Biochemist: The target is small ribosomal subunit protein eS6 from Thermoplasma volcanium: MANSLAIIADPKTGKTYKREIPSERMSSLIGRKIGEEVDGVFFDLVGYKMKITGGSSVDGFAMRPDLQTQGKKQILVKYTSGYRGKNGIRKRITARGSIIGSDITQINLKITQYGPTPIEEKKDDQQA

The starting antibody Fv is: VH: QITLKESGPTLVKPTQTLTLTCTVSGFSVTSYGVHWIRQPPGKALEWLGVIFRDGDKSYNAAFMSRLTITKDNSKNQVVLTMNNMDPVDTATYYCARLGFAEGSFLYWGQGTLVTVSS VL: DIQMTQSPSSLSASVGDRVTITCKASQDINAALAWYQQKPGKAPKLLIYDATNRATGVPDRFSGSGYGTDFTFTISSLQPEDIATYFCQQSQGEQKTFGQGTKLEIK

Here is the predicted structure of the unmutated complex.
Amino acid sequence: MANSLAIIADPKTGKTYKREIPSERMSSLIGRKIGEEVDGVFFDLVGYKMKITGGSSVDGFAMRPDLQTQGKKQILVKYTSGYRGKNGIRKRITARGSIIGSDITQINLKITQYGPTPIEEKKDDQQA
Amino acid sequence: QITLKESGPTLVKPTQTLTLTCTVSGFSVTSYGVHWIRQPPGKALEWLGVIFRDGDKSYNAAFMSRLTITKDNSKNQVVLTMNNMDPVDTATYYCARLGFAEGSFLYWGQGTLVTVSS
Amino acid sequence: DIQMTQSPSSLSASVGDRVTITCKASQDINAALAWYQQKPGKAPKLLIYDATNRATGVPDRFSGSGYGTDFTFTISSLQPEDIATYFCQQSQGEQKTFGQGTKLEIK
Repeated sequence: MANSLAIIADPKTGKTYKREIPSERMSSLIGRKIGEEVDGVFFDLVGYKMKITGGSSVDGFAMRPDLQTQGKKQILVKYTSGYRGKNGIRKRITARGSIIGSDITQINLKITQYGPTPIEEKKDDQQA
Repeated sequence: QITLKESGPTLVKPTQTLTLTCTVSGFSVTSYGVHWIRQPPGKALEWLGVIFRDGDKSYNAAFMSRLTITKDNSKNQVVLTMNNMDPVDTATYYCARLGFAEGSFLYWGQGTLVTVSS
Repeated sequence: DIQMTQSPSSLSASVGDRVTITCKASQDINAALAWYQQKPGKAPKLLIYDATNRATGVPDRFSGSGYGTDFTFTISSLQPEDIATYFCQQSQGEQKTFGQGTKLEIK
């Protein structure tokens, strides 16, 4: 199984850092949601704290912060501006809720508290 | 080797229905979703929609009334149907897939130009 | 709907020059931004995902930075093969949206 990926953004510097999330650590993140603060120890970043800002599933579902479910949910959507359809046209679409599940392959976070050790990561910046 | 290839008509008359097929190889449409994206000549790319590995769908709201995406798992094919074509729908149509960890469109078909004119 | 505005719309530069392209989102997208290269007659090629991460096989002269609404893409030393149009794309929302592109030419 490929590991899921954490994308950790530093809002002060505009840098991002990626960390692979092994399946055993991924289980500790299942059930957490967008907006929740996570201790940096999950990413070997002692002293850091970070907030979950989003994520995506393998199919490309972006996690939706206003939907408090784990996994997918069908939502009935009315016709909106830009369409010239009859009033009351509805279509079912699938949305992905804000709660992390095993289907999530990327978790996006931002640093909210800095630890004593700078983030020293050179992985993947050498890929030509 | 992952590949996607779009096929279908290159010329469509106004009001007709466009049907395009994306044939994929190197992965199964039951394991990854396939997206449709178009690019009018000289203009920005427009995301049209996606059919997910389990057959669920999502569409761009601007096209939702005219657009249907379906698939045939046994043929490893995804089909785009767009009704009521207009000359403004002239574009190159791509099918694409996300990279597993990248969360962005890593794999693209070569694209097919569809011209809508009388 | 999240709108992406690129600047400049076109750019001429010499081989070896440092090239910078910017992309502005109409609302906070955190770091959920990708950069693509598109050569004439070809499909887009992913260069950068999540603002700063190079895709596999992308040369290190290509880089990105930014957070929130303002993002920058840089080619540190322009090469002849870099003639292309460059696009940003946000993936924060359900509706994927692309910038209008920057056409890069070499003098």

Structural biologist: All structures and binding effects here are computed predictions, presumably reasonable guesses but not measurements.

Biochemist: Numbering sequentially along each chain, the first step is light A31S + light T52Q. What happens?

Structural biologist: The start has no reliable placement on the target, so the old residues have no assignable contacts. Predicted binding stays just as poor with these polar replacements, and the start is kept.

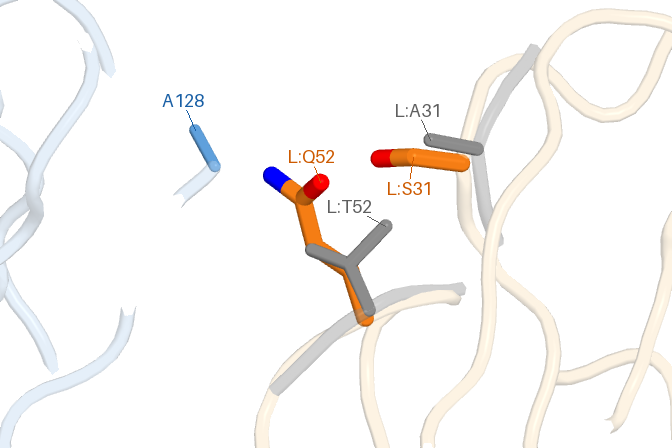
Light A31S + light T52Q near target Ala128, with old side chains gray (overlaid on the new pose), new ones orange and target residues blue. Dashes in these pictures mark polar contacts in a single prediction; the discussion ignores those that don't recur across predictions.

Biochemist: What about heavy D56Q + light N53W?

Structural biologist: Removing a charge and adding a large ring leaves predicted binding about the same. The pose remains uncertain, and neither change is kept.

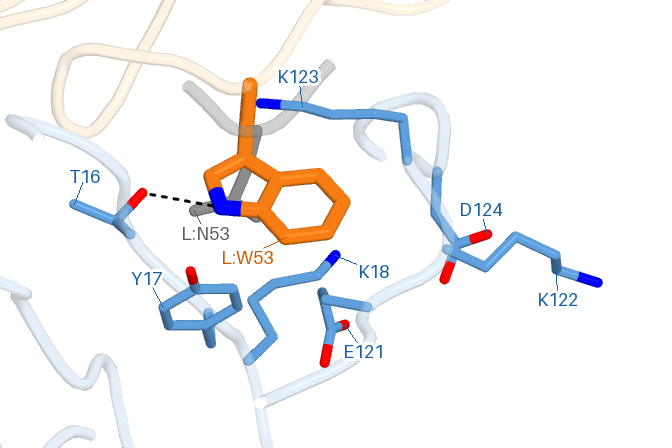
Light N53W with target Thr16, Tyr17, Lys18 and Glu121 to Asp124.

Biochemist: And light N53E alone?

Structural biologist: With an acid replacing this amide in light CDR2, binding is predicted to be as poor as before.

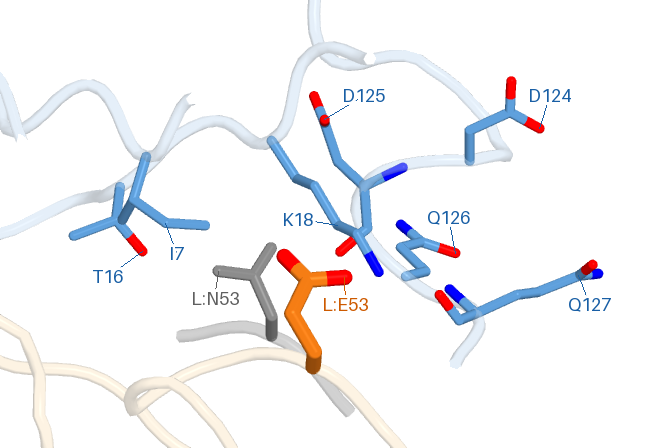
Light N53E with target Ile7, Thr16, Lys18 and Asp124 to Gln127.

Biochemist: Heavy A101E puts an acid in heavy CDR3. What does that do?

Structural biologist: It brings no predicted gain over alanine, and there is still no trustworthy interface to interpret.

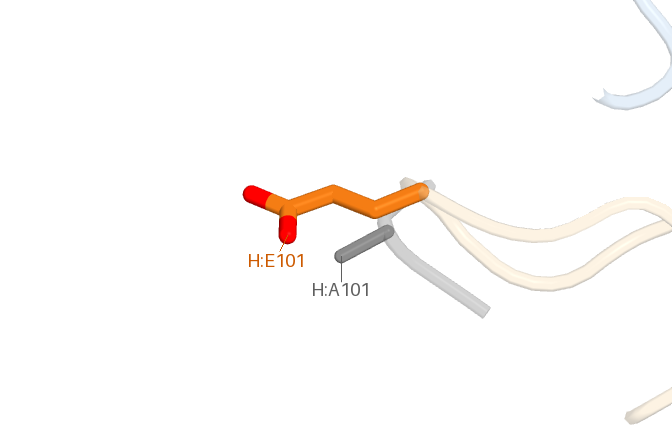
Heavy A101E, with the old binder overlaid on the new pose and no target residue close enough to draw.

Biochemist: How does heavy H35K + heavy R53Y fare?

Structural biologist: Moving a positive charge from heavy CDR2 to CDR1 leaves modelled binding equally poor.

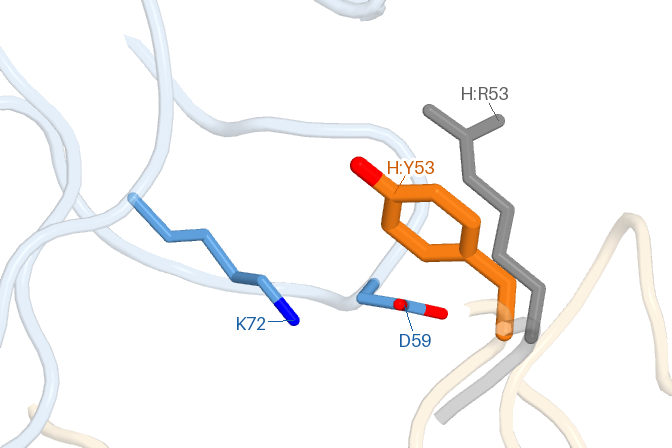
Heavy R53Y with target Asp59 and Lys72, the old binder overlaid on the new pose.

Biochemist: And heavy F52E + heavy E102Q?

Structural biologist: One loop trades a ring for an acid while another loses an acid. Binding is predicted to be no better, and the placement stays unresolved.

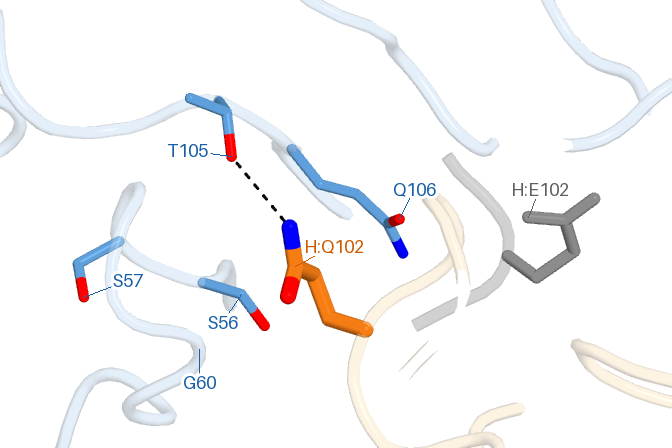
Heavy E102Q with target Ser56, Thr105 and Gln106, the old binder overlaid on the new pose.

Biochemist: What about light T52L + light Q92Y?

Structural biologist: These larger, more hydrophobic side chains make no predicted difference. The start remains the best design so far.

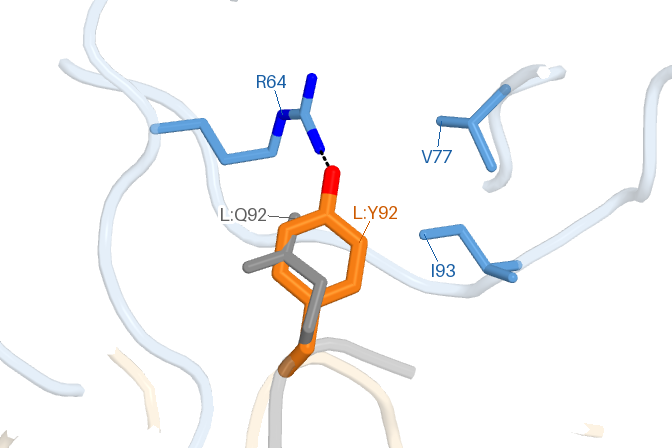
Light Q92Y with target Arg64, Val77 and Ile93, the old binder overlaid on the new pose.

Biochemist: And light T52S + light N53L?

Structural biologist: Neither old residue has contacts I can assign. The pair is predicted to improve binding greatly and is carried forward. Light Ser52 hydrogen-bonds to both the backbone and side chain of target Thr16, while light Leu53 rests against target Thr16 and Asp125. A small hydroxyl beside a hydrophobic side chain plausibly suits this strand, since threonine offers both a hydroxyl and a methyl group. Neither change can be credited alone.

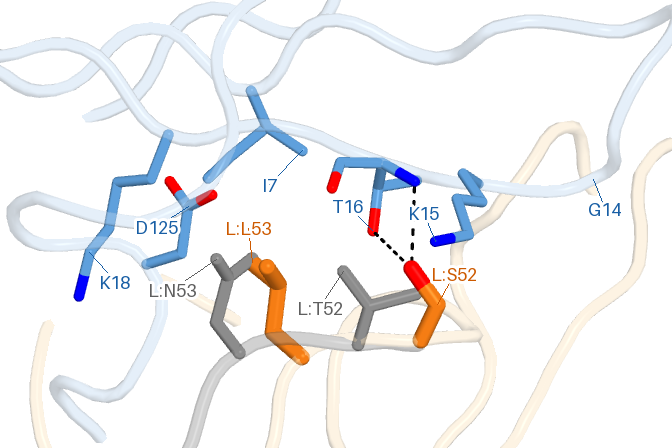
Light T52S + light N53L with target Ile7, Thr16, Lys18 and Asp125.

Biochemist: On that background, what does heavy F52S + heavy F100Y do?

Structural biologist: Heavy Phe52 lies against the target loop of Asp59, Gly60 and Phe61, and heavy Phe100 against target Leu5. Predicted binding hardly moves, so the pair is dropped. Heavy Ser52 touches only target Asp59, and heavy Tyr100 reaches target Gln127 and Ala128. New hydrogen bonds to target Asp59 may offset lost salt bridges.

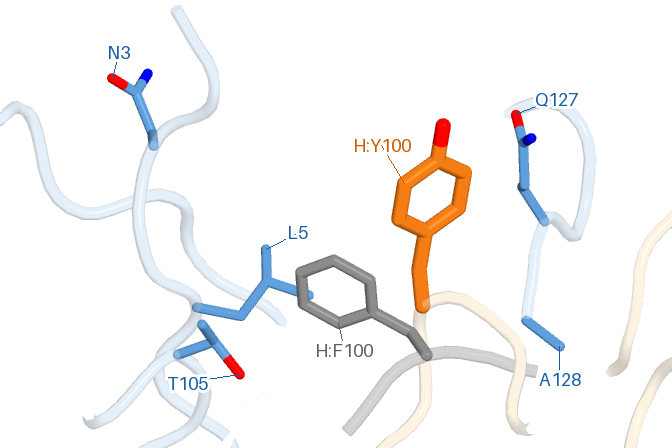
Heavy F100Y with target Asn3, Leu5, Thr105, Gln127 and Ala128.

Biochemist: How about heavy L98H?

Structural biologist: Heavy Leu98 only grazes target Gly60. The change is predicted to be roughly neutral and is not kept. Histidine hydrogen-bonds to the backbone of target Val58 and Asp59, but the pose shifts and heavy Arg53 loses its salt bridge to that aspartate, perhaps cancelling the gain.

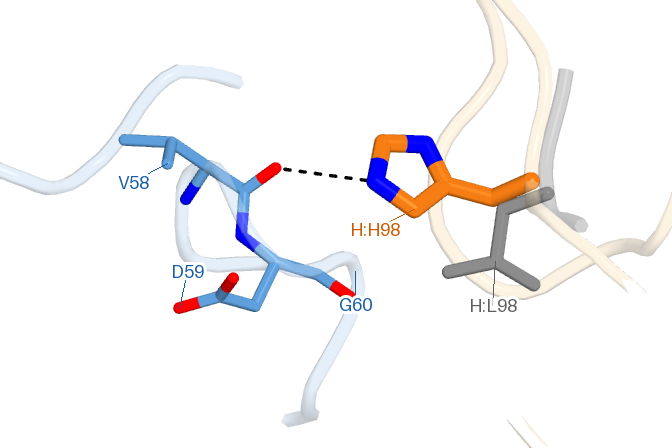
Heavy L98H with target Val58, Asp59 and Gly60.

Biochemist: And heavy F52R + light G93W?

Structural biologist: Heavy Phe52 covers target Asp59 to Phe61, and light Gly93 just brushes target Ala62. Binding is predicted to stay level, so neither is retained. In a shifted pose, the arginine meets target Asp59 and Phe61 without forming a salt bridge, and the tryptophan meets target Pro65 and Asp66. Contacts seem to be traded, as heavy Phe100 leaves target Leu5.

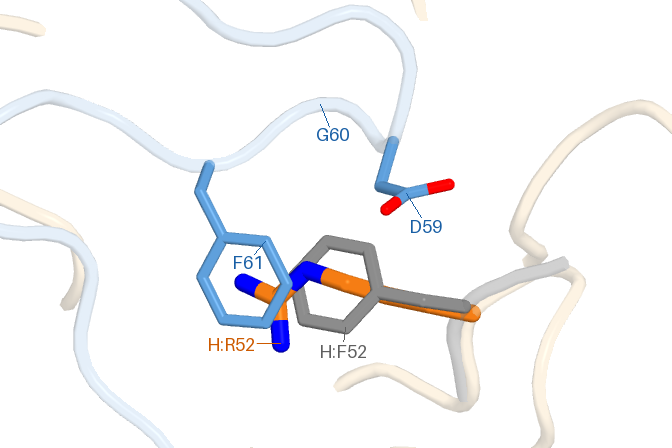
Heavy F52R with target Asp59, Gly60 and Phe61.

Biochemist: What does heavy F52S do by itself?

Structural biologist: Again the ring starts against target Asp59, Gly60 and Phe61. Serine is predicted to improve binding slightly, giving a new best design so far. It still touches target Asp59 and Phe61, and heavy Val50 and Ser58 now reach Phe61 too. A smaller residue may let the target's ring settle among these neighbors. The accompanying heavy F100Y may have masked this small benefit earlier.

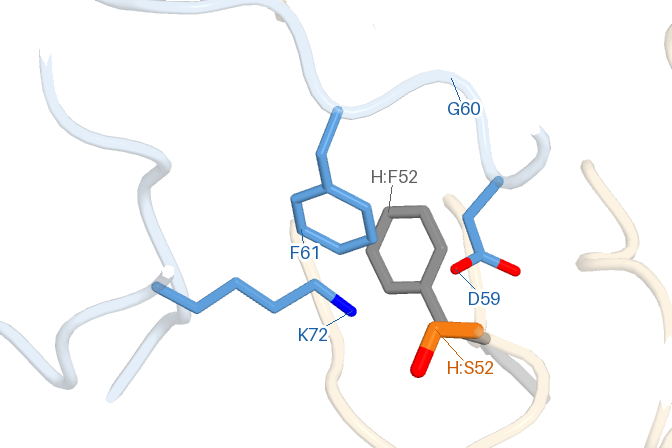
Heavy F52S with target Asp59, Gly60, Phe61 and Lys72.

Biochemist: From there, how does heavy K57L + heavy L106W fare?

Structural biologist: Heavy Lys57 pairs backbone to backbone with target Thr94, and heavy Leu106 skims target Gln127. Predicted binding is much the same, and both changes are dropped. The backbone bond survives, as it needs no particular side chain. The tryptophan lies on target Gln127 and Ala128, a chain end that may be too mobile to offer much.

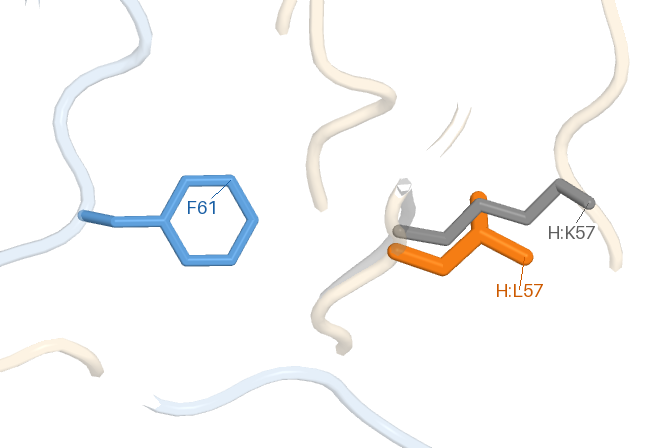
Heavy K57L with target Phe61.

Biochemist: And heavy L106D + light N30Y?

Structural biologist: Heavy Leu106 has that faint contact with target Gln127, while light Asn30 sits against target Thr53. No real change in binding is predicted, so neither is adopted. The aspartate finds no lasting partner, and the tyrosine simply takes over the contact with target Thr53.

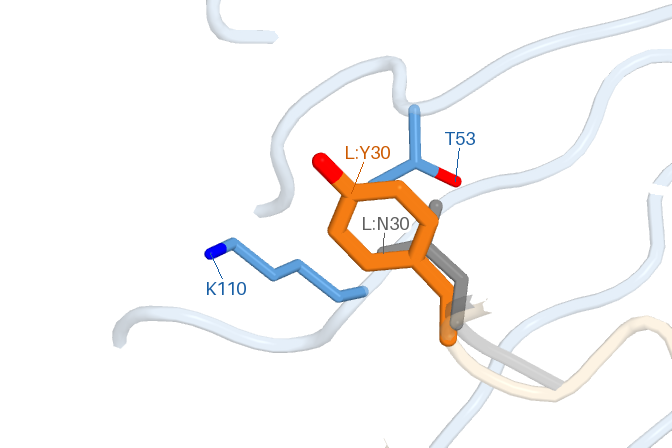
Light N30Y with target Thr53 and Lys110.

Biochemist: What about serines there, heavy L106S + light N30S?

Structural biologist: The old contacts are again target Gln127 and Thr53. This pair also leaves predicted binding level and is set aside. Heavy Ser106 has no stable contact, and light Ser30 scarcely reaches target Thr53. Both positions appear tolerant of size.

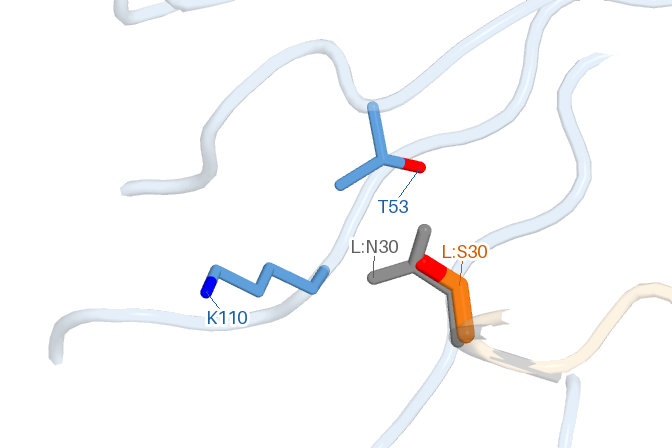
Light N30S with target Thr53 and Lys110.

Biochemist: How does heavy V50M + heavy G99F do?

Structural biologist: Heavy Val50 contacts target Phe61, and heavy Gly99 lightly touches target Gln127 and Ala128. Modelled binding holds steady, so the old residues stay. Methionine spans target Asp59 and Phe61, but heavy Ser58 loses its contact with that ring, possibly an even exchange. The new phenylalanine finds no consistent partner.

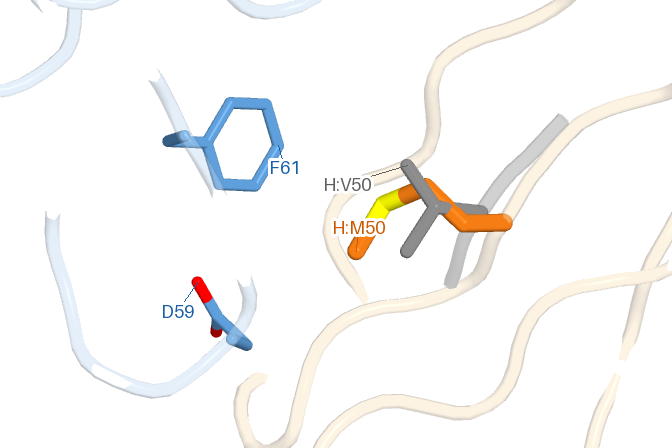
Heavy V50M with target Asp59 and Phe61.

Biochemist: And heavy R53H + heavy K57Y?

Structural biologist: Heavy Arg53 holds target Asp59 through packing, a backbone hydrogen bond and a salt bridge, while heavy Lys57 bonds to the backbone of target Thr94. The step is predicted to neither improve nor impair binding, and is not kept. Histidine replaces the salt bridge with a hydrogen bond, suggesting the charge is dispensable, and tyrosine preserves the backbone pairing.

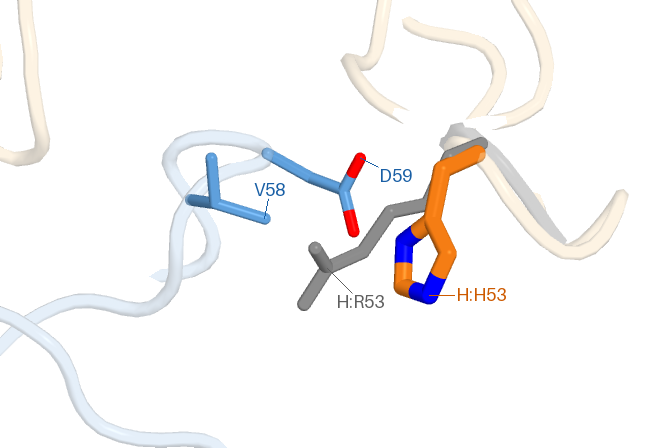
Heavy R53H with target Val58 and Asp59.

Biochemist: What about heavy S52L + heavy G99T?

Structural biologist: Heavy Ser52 touches target Asp59 and Phe61, and heavy Gly99 grazes the target's tail. This pair is predicted to impair binding, though with some doubt, and is dropped. Leucine keeps the serine's partners, threonine has no lasting contact, and light Asp50 loses its hydrogen bond to target Gln106. Renewed bulk at heavy 52 could be responsible, but the threonine might equally disturb its loop.

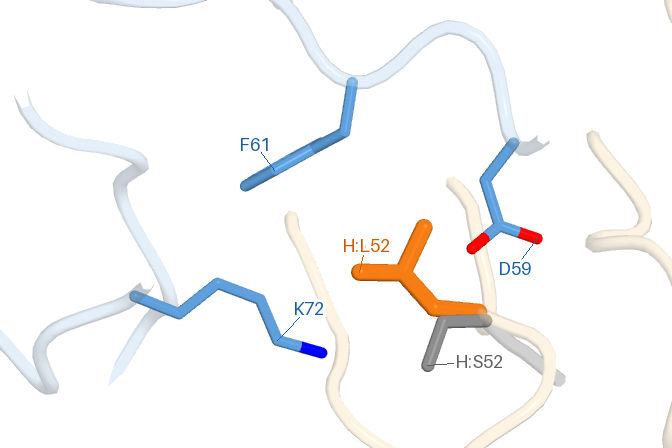
Heavy S52L with target Asp59, Phe61 and Lys72.

Biochemist: And heavy L98M + heavy G103N?

Structural biologist: Heavy Leu98 only skims target Ser57 to Gly60, and heavy Gly103 has no stable partner. Together the changes are predicted to improve binding, and both are kept. Methionine settles against target Gly60 and asparagine against target Ser56. Heavy Phe100 moves from target Leu5 to Ala2 and Asn3, and its backbone bonds to target Thr105. Flexible methionine and polar asparagine may fit heavy CDR3 more closely to this surface, although their contributions cannot be separated.

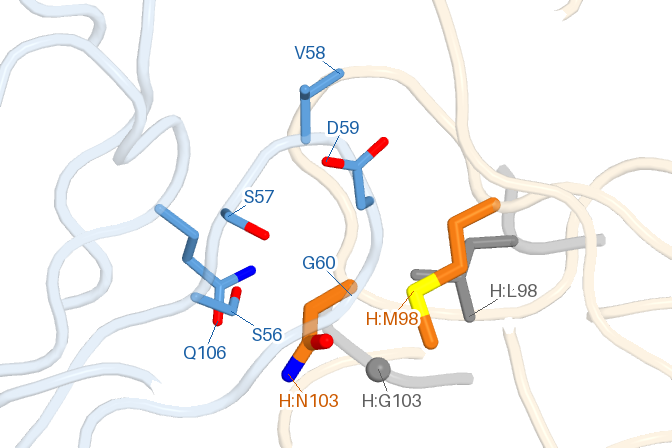
Heavy L98M + heavy G103N with target Ser56 to Gly60 and Gln106.

Biochemist: Which design ranks best overall?

Structural biologist: The one carrying light T52S + light N53L + heavy F52S + heavy L98M + heavy G103N, which is predicted to bind far better than the start, with a confidently modelled interface: VH: QITLKESGPTLVKPTQTLTLTCTVSGFSVTSYGVHWIRQPPGKALEWLGVISRDGDKSYNAAFMSRLTITKDNSKNQVVLTMNNMDPVDTATYYCARMGFAENSFLYWGQGTLVTVSS VL: DIQMTQSPSSLSASVGDRVTITCKASQDINAALAWYQQKPGKAPKLLIYDASLRATGVPDRFSGSGYGTDFTFTISSLQPEDIATYFCQQSQGEQKTFGQGTKLEIK

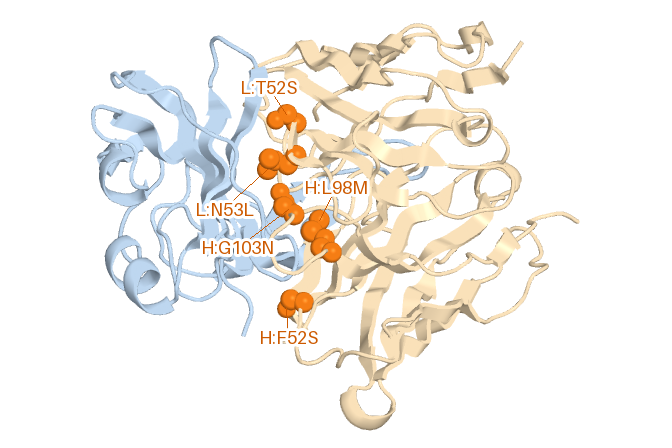
The whole final complex, target pale blue and binder pale orange, with side chains that differ from the start as orange spheres.

Biochemist: So what does this target want from a binder?

Structural biologist: Most clearly, the predictions favor a small hydroxyl at light 52 together with leucine at light 53, against target Thr16 and Ile7. Along target Ser56 to Phe61, they favor methionine at heavy 98 paired with asparagine at heavy 103 and, more mildly, a small residue at heavy 52.

Around these, the backbones of heavy Gly33 and Arg53 bond to target Asp59, and those of heavy Phe100 to Glu102 to target Thr105 and Gln106. Acids meet the target's basic residues: heavy Asp56 with target Lys72, heavy Asp89 with target Arg84, and light Glu94 with target Arg64, though no step isolates their value.

The predictions argue tentatively against bulk at heavy 52 combined with threonine at heavy 99. They show no reward for larger side chains at light 30 or heavy 57, or for reaching toward the target's tail.